# Side-chain edits in a minibinder against a fibronectin type-III domain

The target is a fibronectin type-III domain-containing protein from a bony vertebrate, possibly represented here by a single domain. Its binding site is a largely hydrophobic patch of β-strands bordered by loops, and the binder is a helical miniprotein of 93 residues.

Target sequence: MVIKNRDDNELPGPPSKPQVTDVTKNSVSLSWQPGLAGATPISSFVIEAFSQSVSNSWQTVADHVKTTQYTVKGLRPNTIYLFMVRAVNTQGLSDPSPMSEPVRTQGTWISLHGTVE

Starting binder sequence: SLEELEDKSFAALRRILEAGAAKGFISQKKVFDLMPKFLMYLQDNDPKTISEILEDLQNVDYNDKESLEKFIKKLEKILEKFRKKLKKKKKKQ

In silico complex, binder last:
Amino acid sequence: MVIKNRDDNELPGPPSKPQVTDVTKNSVSLSWQPGLAGATPISSFVIEAFSQSVSNSWQTVADHVKTTQYTVKGLRPNTIYLFMVRAVNTQGLSDPSPMSEPVRTQGTWISLHGTVE
Amino acid sequence: SLEELEDKSFAALRRILEAGAAKGFISQKKVFDLMPKFLMYLQDNDPKTISEILEDLQNVDYNDKESLEKFIKKLEKILEKFRKKLKKKKKKQ
Repeated sequence: MVIKNRDDNELPGPPSKPQVTDVTKNSVSLSWQPGLAGATPISSFVIEAFSQSVSNSWQTVADHVKTTQYTVKGLRPNTIYLFMVRAVNTQGLSDPSPMSEPVRTQGTWISLHGTVE
Repeated sequence: SLEELEDKSFAALRRILEAGAAKGFISQKKVFDLMPKFLMYLQDNDPKTISEILEDLQNVDYNDKESLEKFIKKLEKILEKFRKKLKKKKKKQ
């Protein structure tokens, strides 16, 4: 089957919904598929995150991502995040992907002598 | 459990809004504005309040543009009241 790229749109189409493939206390790994190309090839992706405890807006957490998989690092433990991805070409940014399922980063475990987290 | 109510409520709104956006009834931007605000609302409200909004969500006819738009206007008012209430509490403290 041949998929034809129709170059009647300047911007790329949105990527697929990012899937959460791994979670740690400080990171979330995501995987997605690109959407349709626009007038020029997709060159990279931008990842945005939303967290209830950090901001009332979507924040860029990665840019210039050259792959369709990525591990977002530097996240807070025991915190719920939403993610979305945009494709980039020379004309700009796609509309956002559908947002990921909410994902909670892992908490800090109680040591035998420590507190619950 | 409260977590189950939150999960069900988030999933219900997501289904409704994403279906509406796919049909062109609302913009994808609206989905991205509302879903995070609703997540914050769910996590700061009691089980009775969450159960009431979940019942409202389950009664929305997302195949009817006017039903969807009416619900979204109601939701936006609820979320804005919540945000203002939270802002006032922080200033008093």

Initially, helix 2 of the binder lies across target F50, W58, L82 and M84, while helix 1 meets the target loop from M99 to P102. All structures and effects on binding are computed, and none has been tested experimentally. Each variant is compared with the baseline, the best design so far. Edited residues always belong to the binder, and the partners they contact belong to the target.

1. M35L and P36V alter helix 2, where M35 touches target M99 and P36 rests against F50, W58 and L82. With these edits, the binder's predicted hold loosens greatly. No reliable bound arrangement emerges, perhaps because branched side chains fit this patch poorly.

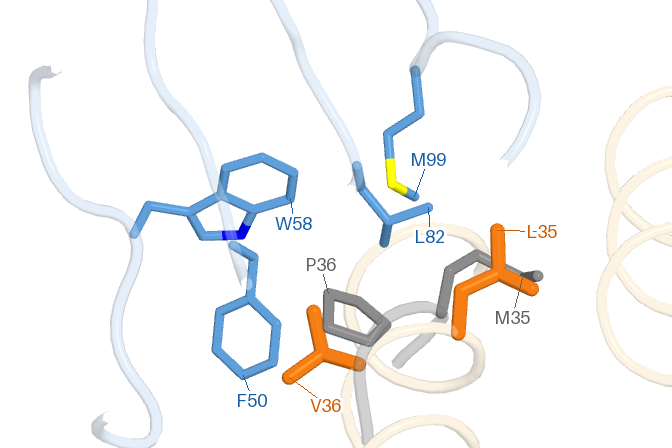
P36V and M35L beside target F50, W58, L82 and M99, with old side chains gray, new ones orange and target residues blue. These views use one predicted model apiece and draw its polar contacts as dashes; a bond that most other predictions lack is treated as absent in the text.

2. F32Y changes a ring lying against target W58, M84, P96, P98 and M99, and Q43Y replaces a glutamine that touches I80 and hydrogen-bonds to Q52. The predicted outcome is essentially no change, and the baseline stays. Y32 gains hydrogen bonds to the backbone of P96 and S97, while Y43 loses Q52, so gains and losses may cancel.

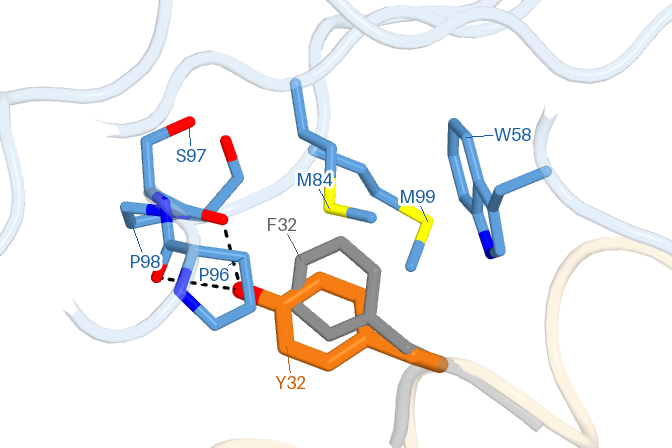
F32Y with target W58, M84, P96 and S97.

3. F10E and P36S replace residues that share target L82, with F10 also touching P102 and P36 touching F50 and W58. For modeled binding, the pair is very harmful. The binder cannot be placed confidently, plausibly because burying polar groups against hydrophobic ones is costly.

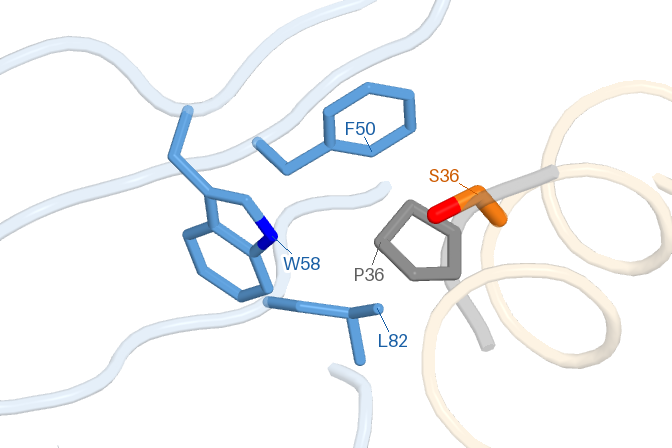
P36S with target F50, W58 and L82.

4. E18D shortens a side chain that grazes target P98, and P36A removes the ring seated on F50, W58 and L82. In their presence, predicted binding appears sharply diminished. No dependable complex results; alanine may fill the proline's space inadequately, although E18D could contribute.

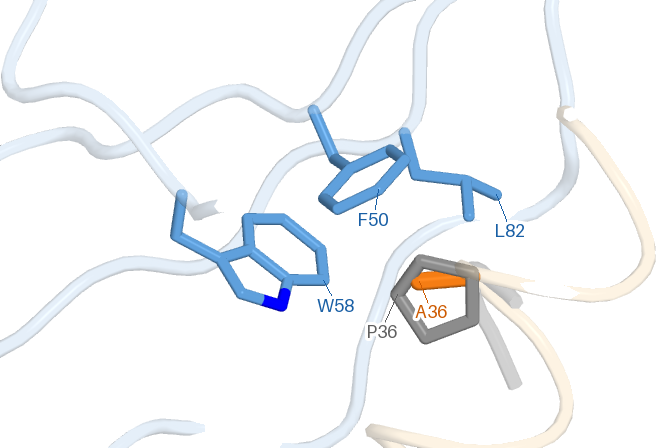
P36A with target F50, W58 and L82.

5. E18Q neutralizes the glutamate near target P98, while Q43Y replaces the partner of Q52 and I80. Following these edits, the binder is expected to bind less tightly. Q18 has no stable contact, Y43 keeps only I80, and the binder shifts, breaking the hydrogen bond from its R14 to the target M99 backbone. These lost polar contacts may explain the decline.

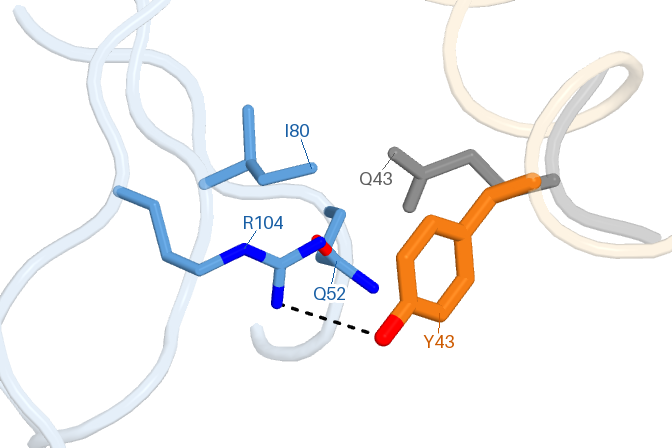
Q43Y with target Q52, I80 and R104.

6. R14E reverses a charge that pairs with target E101, on a side chain that also bonds to the M99 and S100 backbone; M40R replaces a methionine against F50 and Q52. Together they are predicted to strongly disfavor complex formation. The model settles on no clear arrangement. Glutamate cannot donate arginine's hydrogen bonds and may repel E101, though the effect of M40R is not separable.

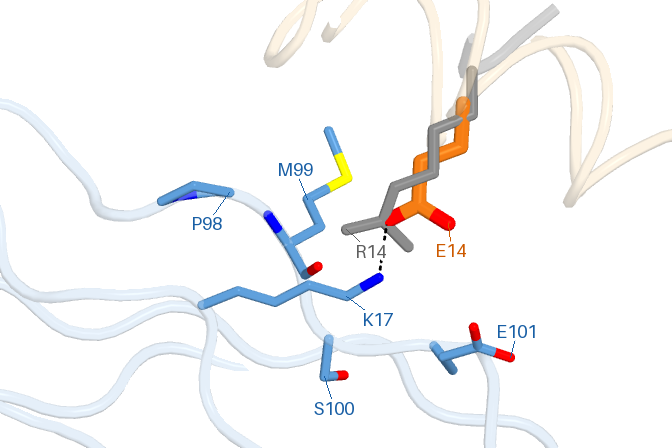
R14E with target K17, M99, S100 and E101.

7. K30Q, in helix 2, and N45S, in a loop, alter residues without lasting target contact. With these edits, the predicted hold tightens, and both enter the baseline. Neither new residue engages the target, so contacts do not explain the gain.

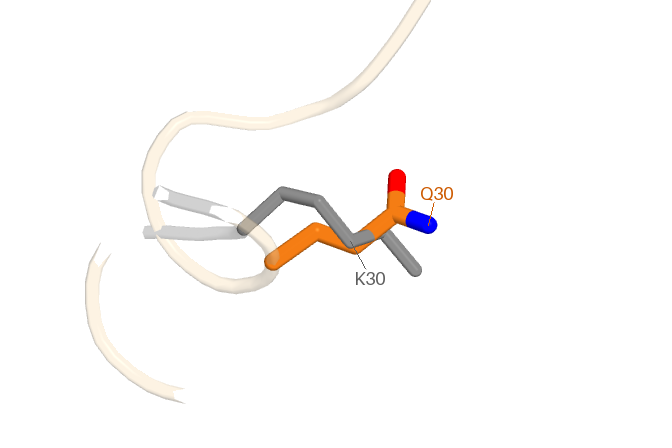
K30Q, with no target residue near enough to draw.

8. F10L and F32H replace two phenylalanines, the first on target L82 and P102, the second on W58, M84, P96 and M99. The computed outcome is an improvement, and both are kept. L10 touches I80 and P102, while H32 retains W58, M84 and P96, including a backbone hydrogen bond to W58. The binder shifts, giving up its R14 bond to target S100 but bringing its E3 to target N78 and R104. The smaller side chains may permit a better seating.

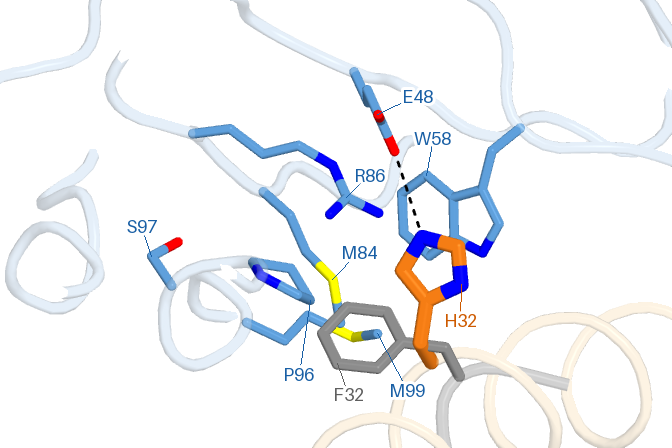
F32H with target W58, M84, P96 and M99.

9. M40N shortens the residue against target F50 and Q52, and D56E alters a helix 3 position with no persistent contact. For predicted binding, the pair is inconsequential and is not kept. N40 touches only Q52, suggesting that its contact with F50 is dispensable in this setting.

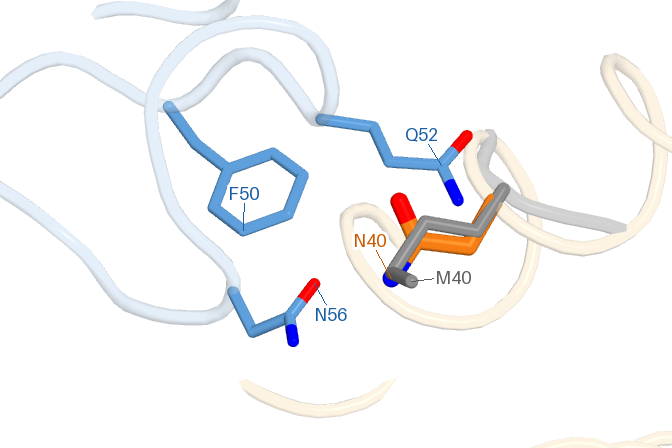
M40N with target F50, Q52 and N56.

10. E3G removes a side chain that hydrogen-bonds to target N78 and forms a salt bridge with R104; A11Y enlarges one that skims E101 and P102. In their presence, modeled binding appears greatly diminished. G3 offers only a backbone hydrogen bond to R104, Y11 adds little, and binder E18 loses its contacts with target P98 and M99. Lost interactions and glycine's poor helix propensity are plausible causes.

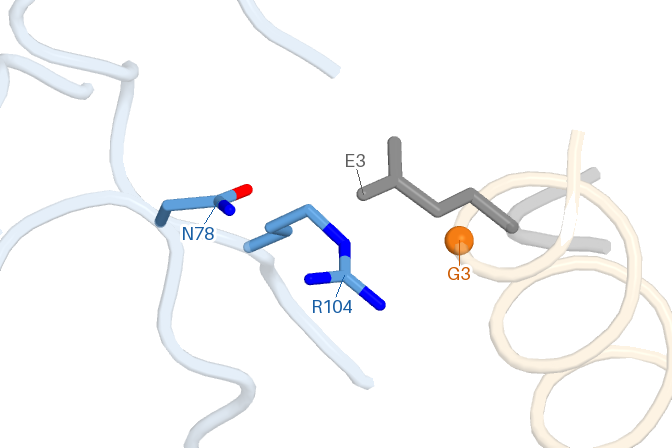
E3G with target N78 and R104.

11. L10E puts a charge where leucine meets target I80 and P102, and E18M replaces a residue that touches P98 and bonds to the M99 backbone. Following these edits, the binder is expected to bind far less tightly. No trustworthy placement is found, which, as in variant 3, suggests that position 10 needs a nonpolar residue.

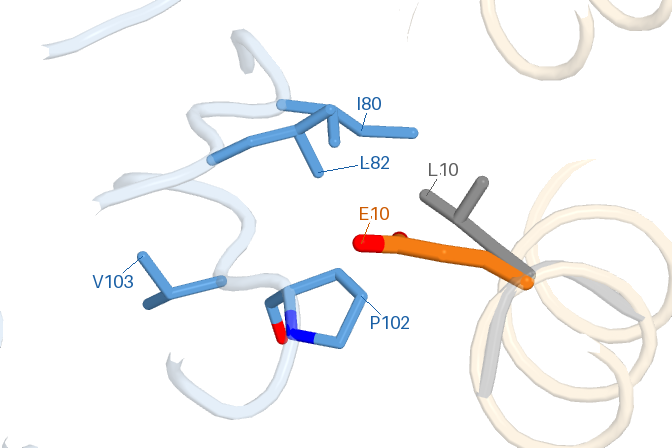
L10E, laid onto the earlier design's pose, with target I80, L82 and P102.

12. P36Y enlarges the residue on target F50, W58 and L82, while M40S shrinks the one on F50 and Q52. In the model, they strongly disfavor complex formation. Y36 contacts F50 and N56 but leaves W58 and L82, S40 makes only glancing contact, and binder H32 loses its backbone bond to target W58. The tyrosine is probably too bulky.

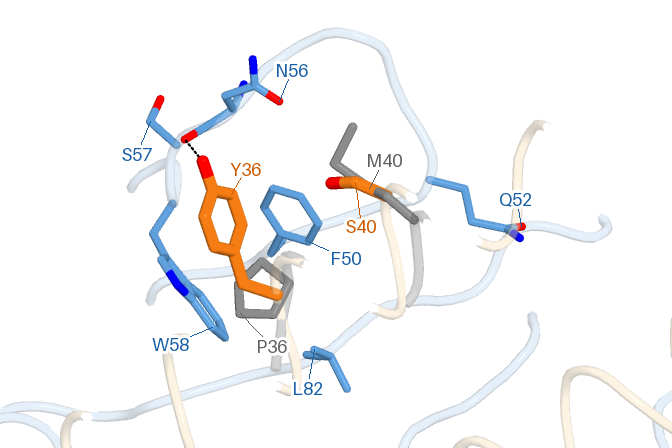
P36Y and M40S with target F50, Q52, N56, W58 and L82.

13. D7Q neutralizes a helix 1 residue paired with target R104, and H32V replaces the ring on W58, M84 and P96. With these edits, the predicted hold loosens. V32 keeps the same partners, but Q7 only brushes I80 and R104, and binder E3 loses target N78. A salt bridge surrendered for little packing may be responsible, as may valine's poorer suitability for a helix.

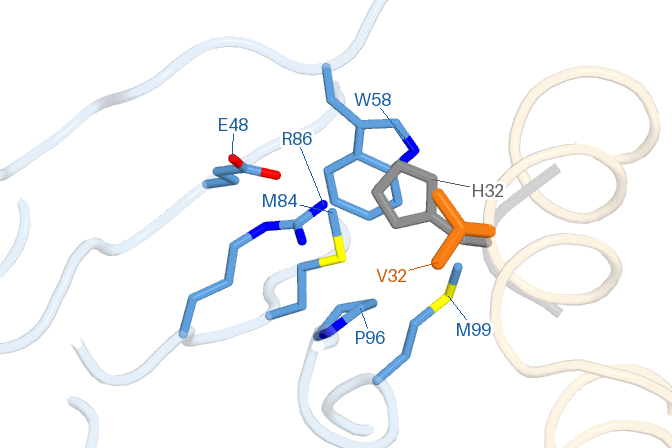
H32V with target W58, M84 and P96.

14. D7I replaces the same aspartate, salt-bridged to target R104, and Q43L replaces a glutamine resting on Q52. The predicted outcome is an improvement, and both join the baseline. I7 lies against I80, P102 and V103, while L43 keeps Q52. Added hydrophobic burial seems to outweigh the lost polar bonds, including those from binder E3 to target N78 and R104.

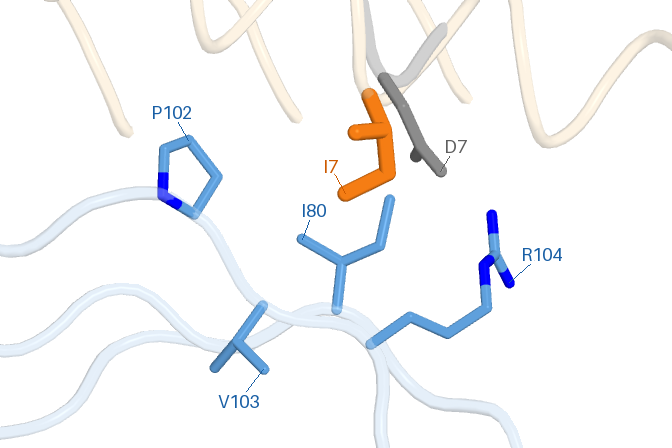
D7I with target I80, P102, V103 and R104.

15. E3D shortens the residue lying on target R104, and L10V shortens the one on I80 and P102. For computed binding, the pair is very harmful. Although D3 forms a salt bridge with R104, V10 trades I80 for L82, and binder L39 and H32 lose target L82 and S97, respectively. Valine may be too short to preserve the surrounding fit.

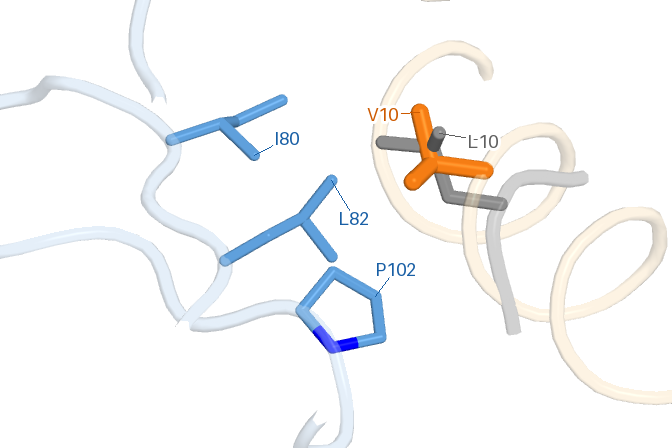
L10V with target I80, L82 and P102.

16. M40N replaces a methionine now spanning target F50, Q52 and N56, and K90A trims a helix 4 lysine that grazes V54. In their presence, predicted binding appears much diminished. N40 makes only a hydrogen bond to N56, and binder I7 and L39 lose target V103 and L82, respectively. Given variant 9, either methionine matters more in this baseline or K90A contributes.

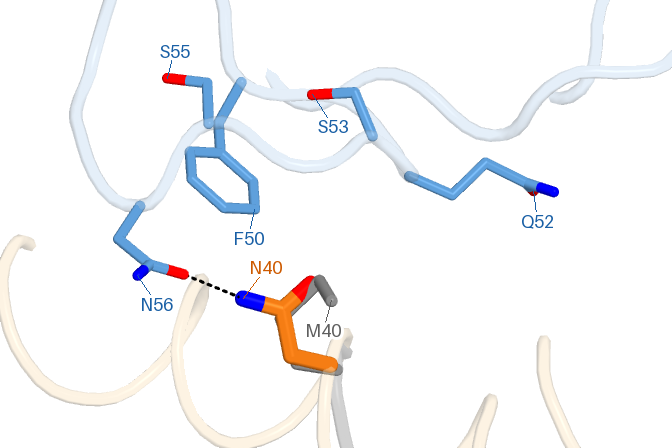
M40N with target F50, Q52 and N56.

17. S1Y changes the terminal residue, in faint contact with target T115, and P36E replaces the proline on F50, W58 and L82. Following these edits, far weaker binding is expected. Y1 finds no stable partner, E36 keeps F50 and bonds to W58 but loses L82, and binder H32 loses its backbone bond to target W58. The new hydrogen bond probably cannot repay placing a charge in this patch.

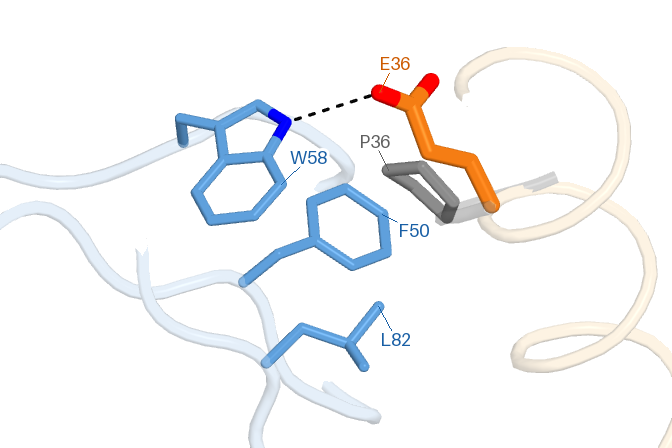
P36E with target F50, W58 and L82.

18. R14N replaces the arginine that engages target E101 and the M99 backbone while lying near the like-charged K17; Q28V alters a residue skimming P96 through M99. The edits likely disfavor complex formation, according to the model. N14 bonds only to K17 and V28 has no regular contact, suggesting that arginine's reach is worth its proximity to the lysine.

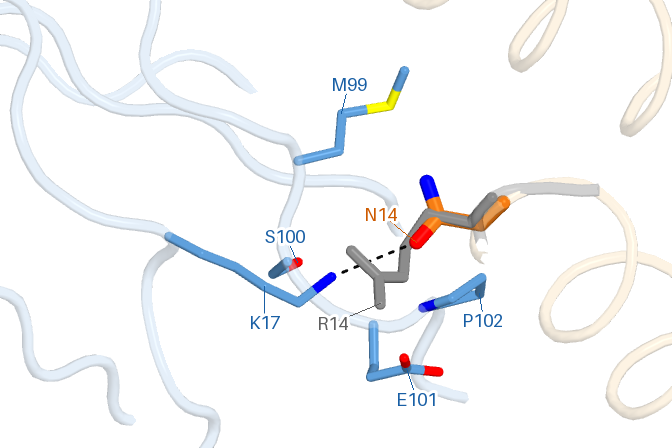
R14N with target K17, M99 and E101.

The best design overall is variant 14, which carries D7I, F10L, K30Q, F32H, Q43L and N45S and is predicted to bind far better than the starting design.

Final binder sequence: SLEELEIKSLAALRRILEAGAAKGFISQKQVHDLMPKFLMYLLDSDPKTISEILEDLQNVDYNDKESLEKFIKKLEKILEKFRKKLKKKKKKQ

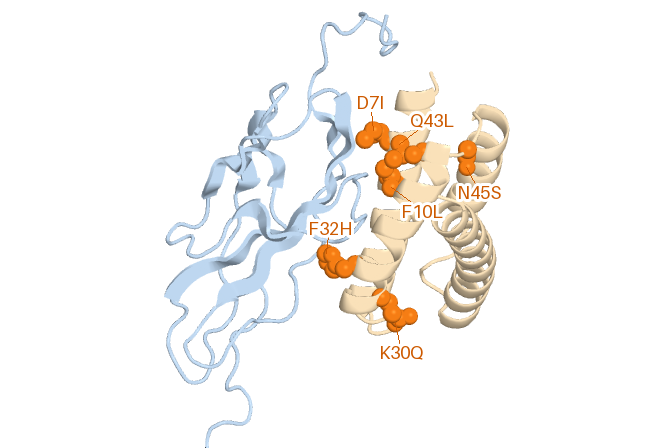
The final complex, with the target pale blue, the binder pale orange and side chains that differ from the start as orange spheres.

The predictions favor two helices presenting a closely fitted hydrophobic surface with polar edges, although paired edits leave individual contributions uncertain. On helix 1, they favor aliphatic I7 and L10 against target I80 and P102, and a long, positive R14 reaching target E101 and the M99 backbone. Binder E18 also bonds to that backbone, while binder E3 and E6 meet target R104.

On helix 2, they favor a ring such as H32 beside target W58, M84 and P96, and compact P36 against target F50, W58 and L82. The binder's nonpolar M35, L39, M40 and L43 complete this face. Every variant replacing P36 fares far worse in the models, whether the substitute is small, bulky or charged. The predictions also argue against glutamate or valine at position 10, glycine at position 3, the loss of R14 and, less certainly, polar replacements for M40.